# Editing a nanobody against a C-type lysozyme inhibitor domain protein

The target is a C-type lysozyme inhibitor domain-containing protein from Pseudomonadota.

Target sequence: MIRHAAIFLLVSLCTACGSYKAVRPSAPIPVVAEAETYSVNYEAANGQRITAVYINSNSPMTVELRQGNTVESLKQIQSWAKGVEYSNLSTRWHVQEGFATLTRRGKPIVFTEIIE

Starting nanobody, numbered sequentially along its chain: DVQLVESGGGLVQPGGSLRLSCAASGFTSSLYDMGWFRQAPGKEREFIGAIDADGNSQYYAVSEKGRFTISRDNSKNTLYLQMNSLRPEDTAVYYCAASENDPDEYDDPDEYDYWGQGTLVTVSS

All structures and binding outcomes here are computed predictions, and none has been checked by experiment.

## 1. S57V

Ser57, in the binder's CDR2 loop, hydrogen-bonds to Glu72 on a target strand and to Asn88 and Thr91 in a target loop. Replacing it with valine is expected to hurt, so the starting design remains the baseline. The variant cannot be placed reliably on the target. Valine has no hydroxyl, and it probably leaves these polar groups without their partner.

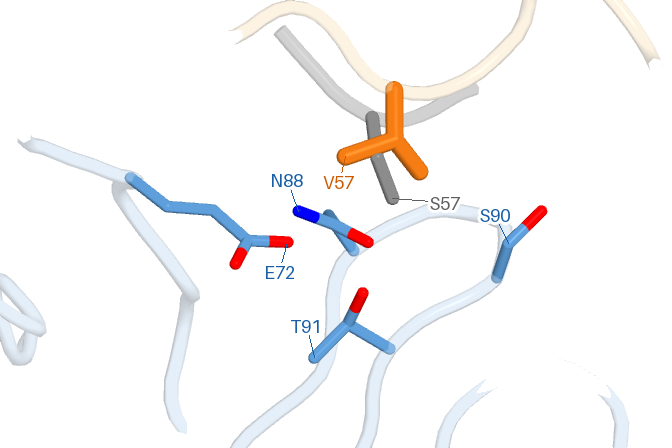
S57V beside target Glu72, Asn88, Ser90 and Thr91, with the old side chain in gray, the new one in orange and target residues in blue. Each close-up shows one of several predicted models, with close polar atoms joined by dashes; some don't hold up in repeat predictions, and the text doesn't count them.

## 2. D33E/D52L

The binder's Asp33, in CDR1, forms a salt bridge with target Arg105, while its Asp52, in CDR2, grazes target Ser90 and Arg105. With glutamate at 33 and leucine at 52, the variant comes out behind in the prediction and is dropped. No dependable binding arrangement emerges. A longer acid might misalign the salt bridge, and leucine removes a negative charge near the arginine, but the effects cannot be separated.

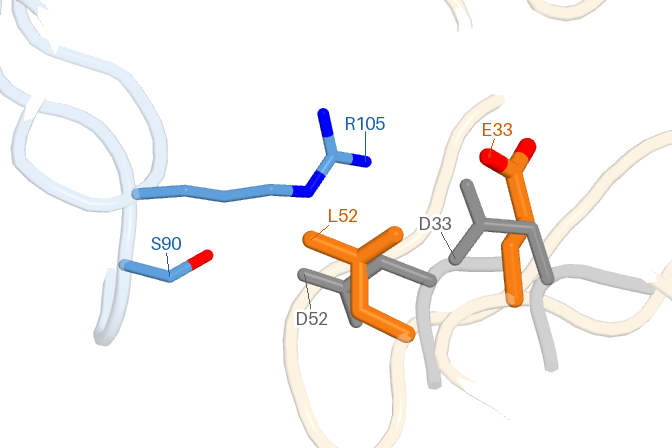
D33E/D52L with target Ser90 and Arg105.

## 3. S57G/E100P

Glycine removes the binder's Ser57 side chain, the partner of target Glu72, Asn88 and Thr91, and proline replaces CDR3's Glu100, which has no lasting target contact. Predicted affinity decreases, and neither edit is kept. The complex is too uncertain to read new contacts from. Either the missing hydroxyl or a proline-constrained CDR3 could be responsible.

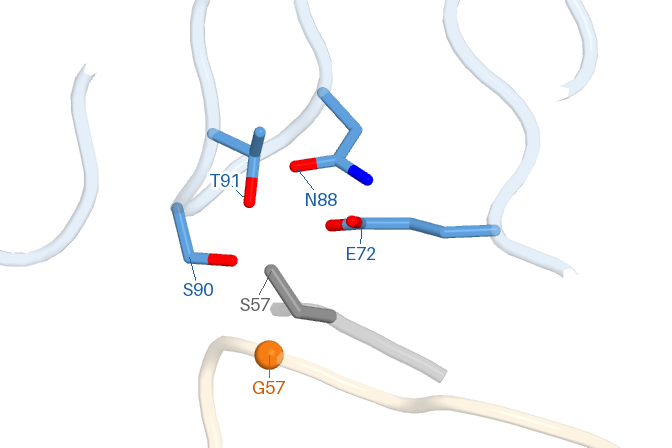
S57G with target Glu72, Asn88, Ser90 and Thr91.

## 4. S57R

Arginine brings a positive charge to the spot where the binder's Ser57 bonds to acidic Glu72 and its neighbors on the target. This variant is predicted to bind worse than the baseline and is set aside. It finds no convincing position on the target. Opposite charges can attract, but arginine is probably too long for a site that serine reaches at close range.

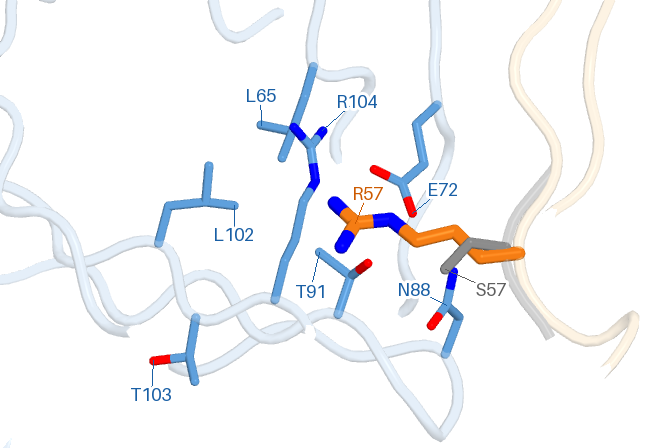
S57R laid onto the baseline's pose, with target residues including Glu72, Asn88, Thr91 and Arg104.

## 5. S57Y

The binder's Ser57 becomes tyrosine, moving the hydroxyl that meets target Glu72, Asn88 and Thr91 to the end of an aromatic ring. The edit is predicted to be harmful and is discarded. How the variant would sit is unresolved. The result suggests that a hydroxyl is of little use here when held so far from the backbone.

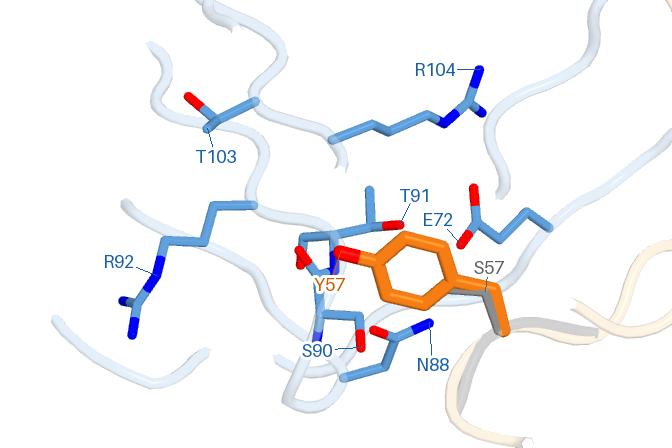
S57Y superimposed on the baseline's pose, with target residues including Glu72, Asn88, Thr91 and Arg92.

## 6. D110N

Asp110, in the binder's CDR3, makes no persistent contact with the target. Changing it to asparagine, similar in shape but neutral, is expected to hurt, and aspartate stays. The variant has no trustworthy placement, and direct contacts do not explain the loss. The charge may support the loop's shape.

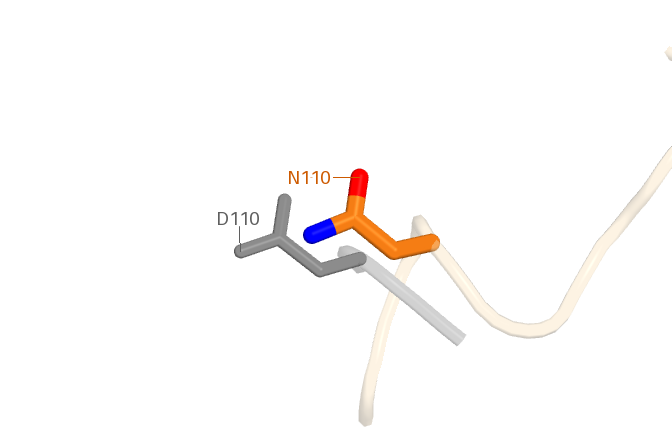
D110N, with no target residue near enough to be drawn.

## 7. D107N

The same exchange is made at the binder's Asp107, a CDR3 residue resting against target Thr70. Predicted affinity decreases, leaving the baseline unchanged. The new contacts cannot be assigned with confidence. Because asparagine nearly preserves the shape, the charge or hydrogen-bonding pattern of aspartate probably matters.

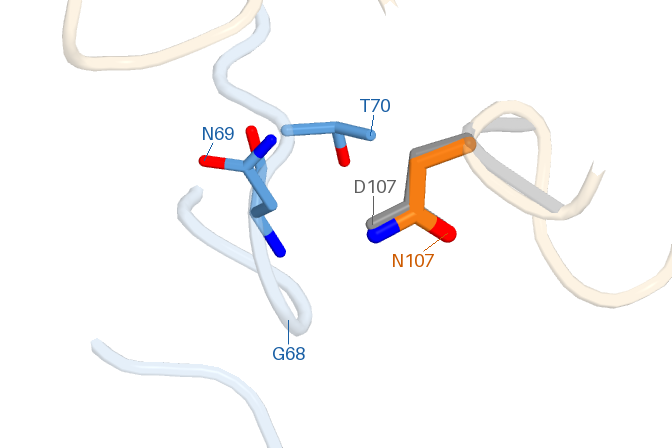
D107N laid onto the baseline's pose, beside target Gly68, Asn69 and Thr70.

## 8. P103V

Valine replaces Pro103, a residue of the binder's CDR3 with no consistent target contact. The variant comes out ahead in the prediction and becomes the baseline.

Val103 makes a backbone hydrogen bond to target Arg105. In the binder's framework, Val62 gains a backbone hydrogen bond to target Asn69, and Lys65 no longer lies close to the like charge of target Arg66. Proline's ring restricts the backbone, so removing it may let CDR3 settle more comfortably against the target.

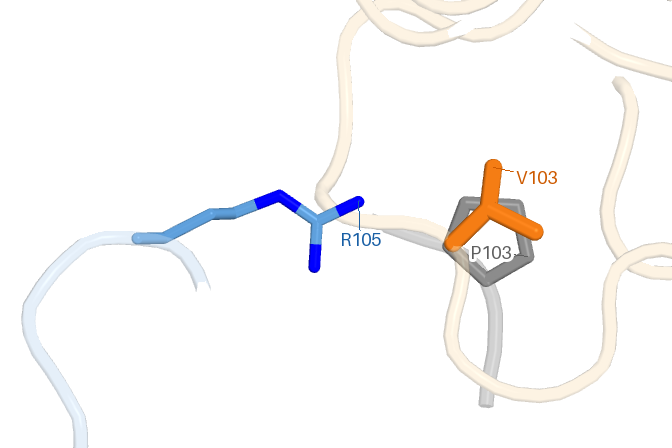
P103V with target Arg105.

## 9. S57T

Threonine adds a methyl group to the binder's Ser57 while retaining the hydroxyl that bonds to target Glu72, Asn88 and Thr91. The variant is predicted to bind far worse than the new baseline, so serine stays. No credible complex is obtained. Even a small branch seems to crowd this site or turn the hydroxyl away from its partners.

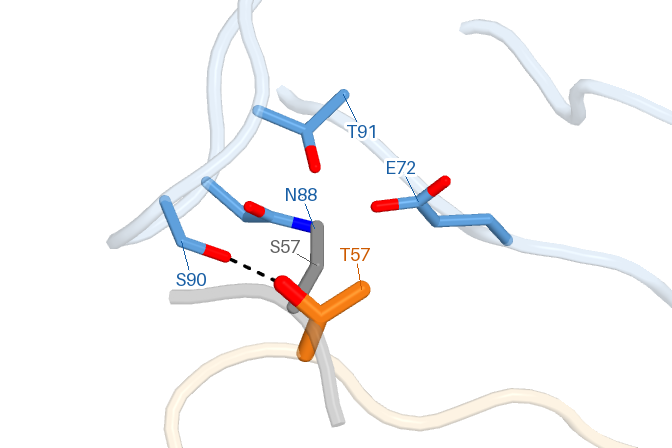
S57T with target Glu72, Asn88, Ser90 and Thr91.

## 10. Y59R

Tyr59, in the binder's CDR2, lies against the target's strand residues Glu72 and Arg104 and hydrogen-bonds to the latter. An arginine here is predicted to be harmful and is not adopted.

Arg59 still touches target Glu72, but it brings positive charge near target Arg104 and Arg105. Backbone hydrogen bonds from binder Asn56 to target Asn88 and from binder Val62 to target Asn69 are also lost. Repulsion from the arginines probably outweighs any attraction to the glutamate.

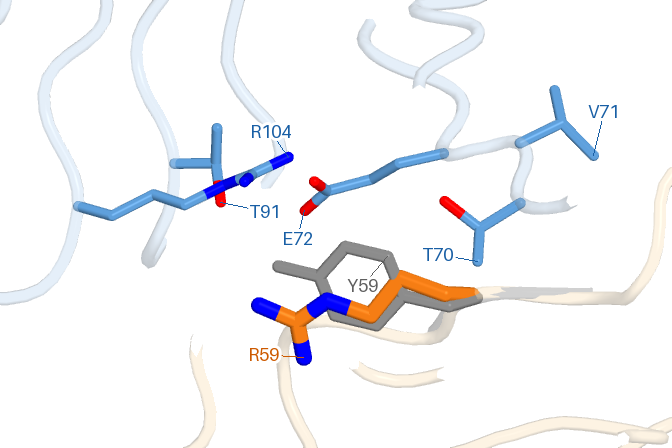
Y59R with target Thr70, Val71, Glu72, Thr91 and Arg104.

## 11. S57K/D107Y

Lysine replaces the binder's Ser57, which bonds to target Glu72, Asn88 and Thr91. Tyrosine replaces its Asp107, which now touches target Asn69 and Thr70 and hydrogen-bonds to the Asn69 backbone. Predicted affinity decreases sharply, and both edits are dropped. The variant's position is left undetermined. Each edit puts a large side chain where a short polar one made close contacts, so either could be at fault.

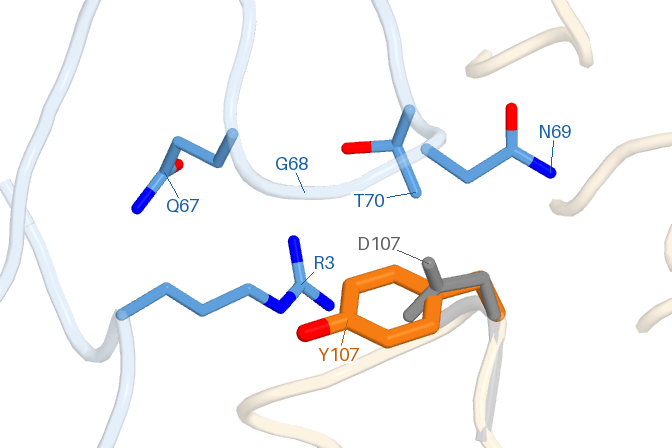
D107Y overlaid on the baseline's pose, with target Arg3, Gln67, Gly68, Asn69 and Thr70.

## 12. Y106W

Tyr106, in the binder's CDR3, hydrogen-bonds to target Arg105. Exchanging it for tryptophan is expected to help, and the edit joins P103V in the baseline.

Trp106 lies against the arginine instead of hydrogen-bonding to it. The binder's Val103 loses its backbone bond to that residue, and its Asp107 loses contact with target Asn69. A broad aromatic face suits arginine's flat, charged end, and this packing may more than repay those losses.

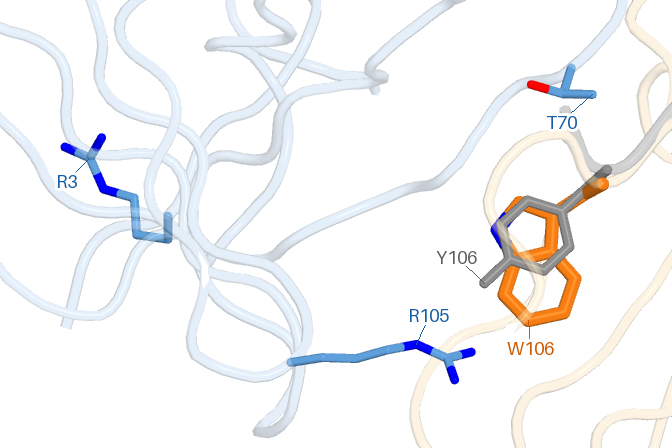
Y106W with target Arg3, Thr70 and Arg105.

## 13. D33A/W106F

The binder holds target Arg105 with a salt bridge from Asp33 and the ring of Trp106. With these reduced to alanine and phenylalanine, the variant comes out far behind in the prediction, and the baseline stands.

Neither new residue maintains a target contact. Binder Asp107 regains its contacts with target Asn69, and binder Val62 now touches target Val71, but these gains do not compensate. A looser hold on the arginine is the likely cause, though each edit's share is unknown.

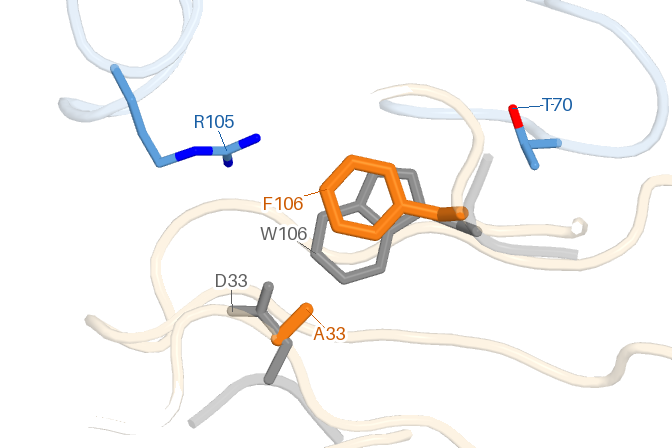
D33A/W106F with target Thr70 and Arg105.

## 14. V103P

The binder's Val103, which now only brushes target Arg105, returns to proline. Predicted affinity decreases greatly, so valine is retained. Proline brushes the arginine too, and the contacts do not explain the difference. Together with variant 8, this suggests that position 103 acts through the shape or flexibility of CDR3 more than through any single bond.

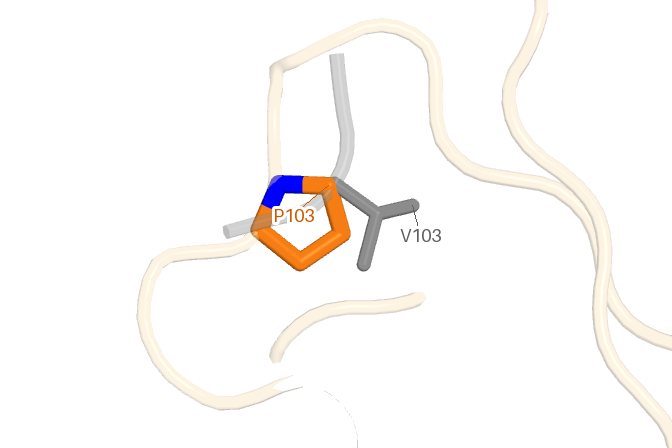
V103P, with no target residue close enough to be drawn.

## 15. Y59W

In the current baseline, the binder's Tyr59 rests on target Glu72 and Arg104 and hydrogen-bonds to Glu72. With tryptophan in its place, the variant is predicted to bind worse and is set aside. Trp59 keeps these interactions and also reaches target Thr70, so the contacts give no clear reason. The larger ring may fit only with some strain.

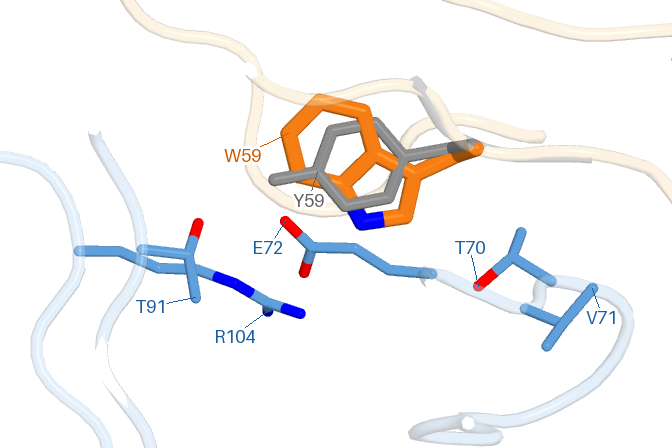
Y59W with target Thr70, Val71, Glu72, Thr91 and Arg104.

## 16. D54S/Y59F

In the binder's CDR2, serine replaces Asp54, which skims target Ser90. Phenylalanine replaces Tyr59, which touches target Glu72 and Arg104 and hydrogen-bonds to the former. Predicted affinity increases, and both edits are carried forward.

Ser54 hydrogen-bonds to target Ser90, while Phe59 keeps only the packing against target Glu72. Binder Val62 gains contact with target Val71, and binder Val103 recovers its backbone bond to target Arg105. Serine may suit the polar target loop better, and the tyrosine hydroxyl appears dispensable in this combination, but neither edit can be credited alone.

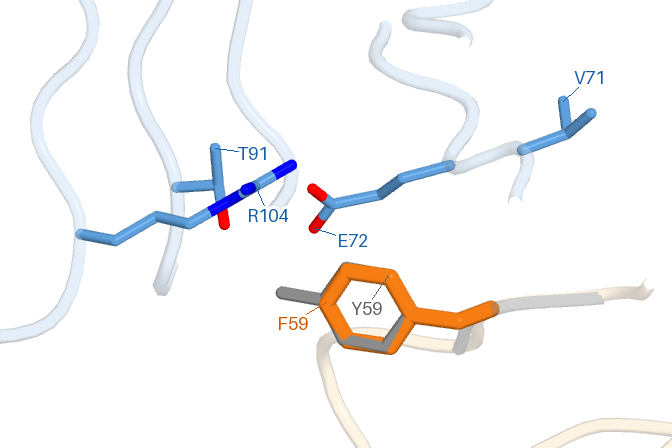
Y59F with target Val71, Glu72, Thr91 and Arg104.

## The final design

The best design is variant 16, which carries D54S/Y59F/P103V/Y106W. It is predicted to bind far better than the starting nanobody, and its interface is modelled with confidence.

Final sequence: DVQLVESGGGLVQPGGSLRLSCAASGFTSSLYDMGWFRQAPGKEREFIGAIDASGNSQFYAVSEKGRFTISRDNSKNTLYLQMNSLRPEDTAVYYCAASENDVDEWDDPDEYDYWGQGTLVTVSS

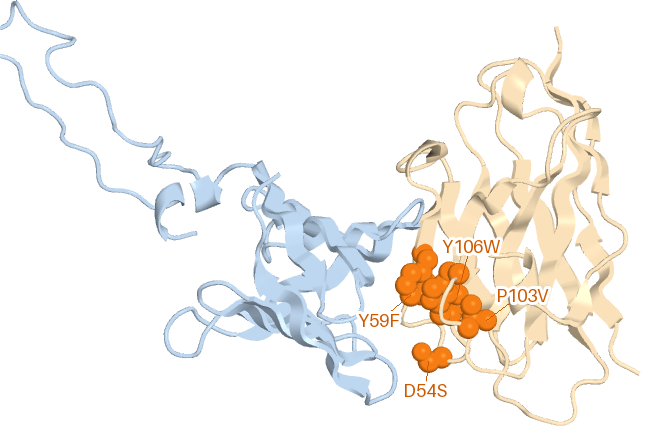
The final complex, with the target in pale blue, the binder in pale orange and the side chains that differ from the start as orange spheres.

## What the target wants from a binder

The predictions favor small polar CDR2 side chains against the target loop from Asn88 to Thr91. The binder's Asp52, Ser54 and Asn56 all hydrogen-bond to target Ser90, and its Ser57 links this loop to target Glu72. At binder position 59, phenylalanine or tyrosine is favored over tryptophan or arginine.

Around target Arg105, they favor acids and a broad aromatic ring: salt bridges from the binder's Asp33 and Asp102, and packing from its Trp106. Nearby, binder position 103 does better with valine than with proline.

The binder's framework also contributes, although no variant tests it. Its Tyr60 and Val62 pair backbone to backbone with target Val71 and Asn69, and its Phe47 rests on target Thr70.

The predictions argue against replacing the binder's Ser57, even with threonine, neutralizing its Asp107 or Asp110, or shrinking its Asp33 and Trp106 together. They also disfavor added positive charge near target Arg104 and Arg105.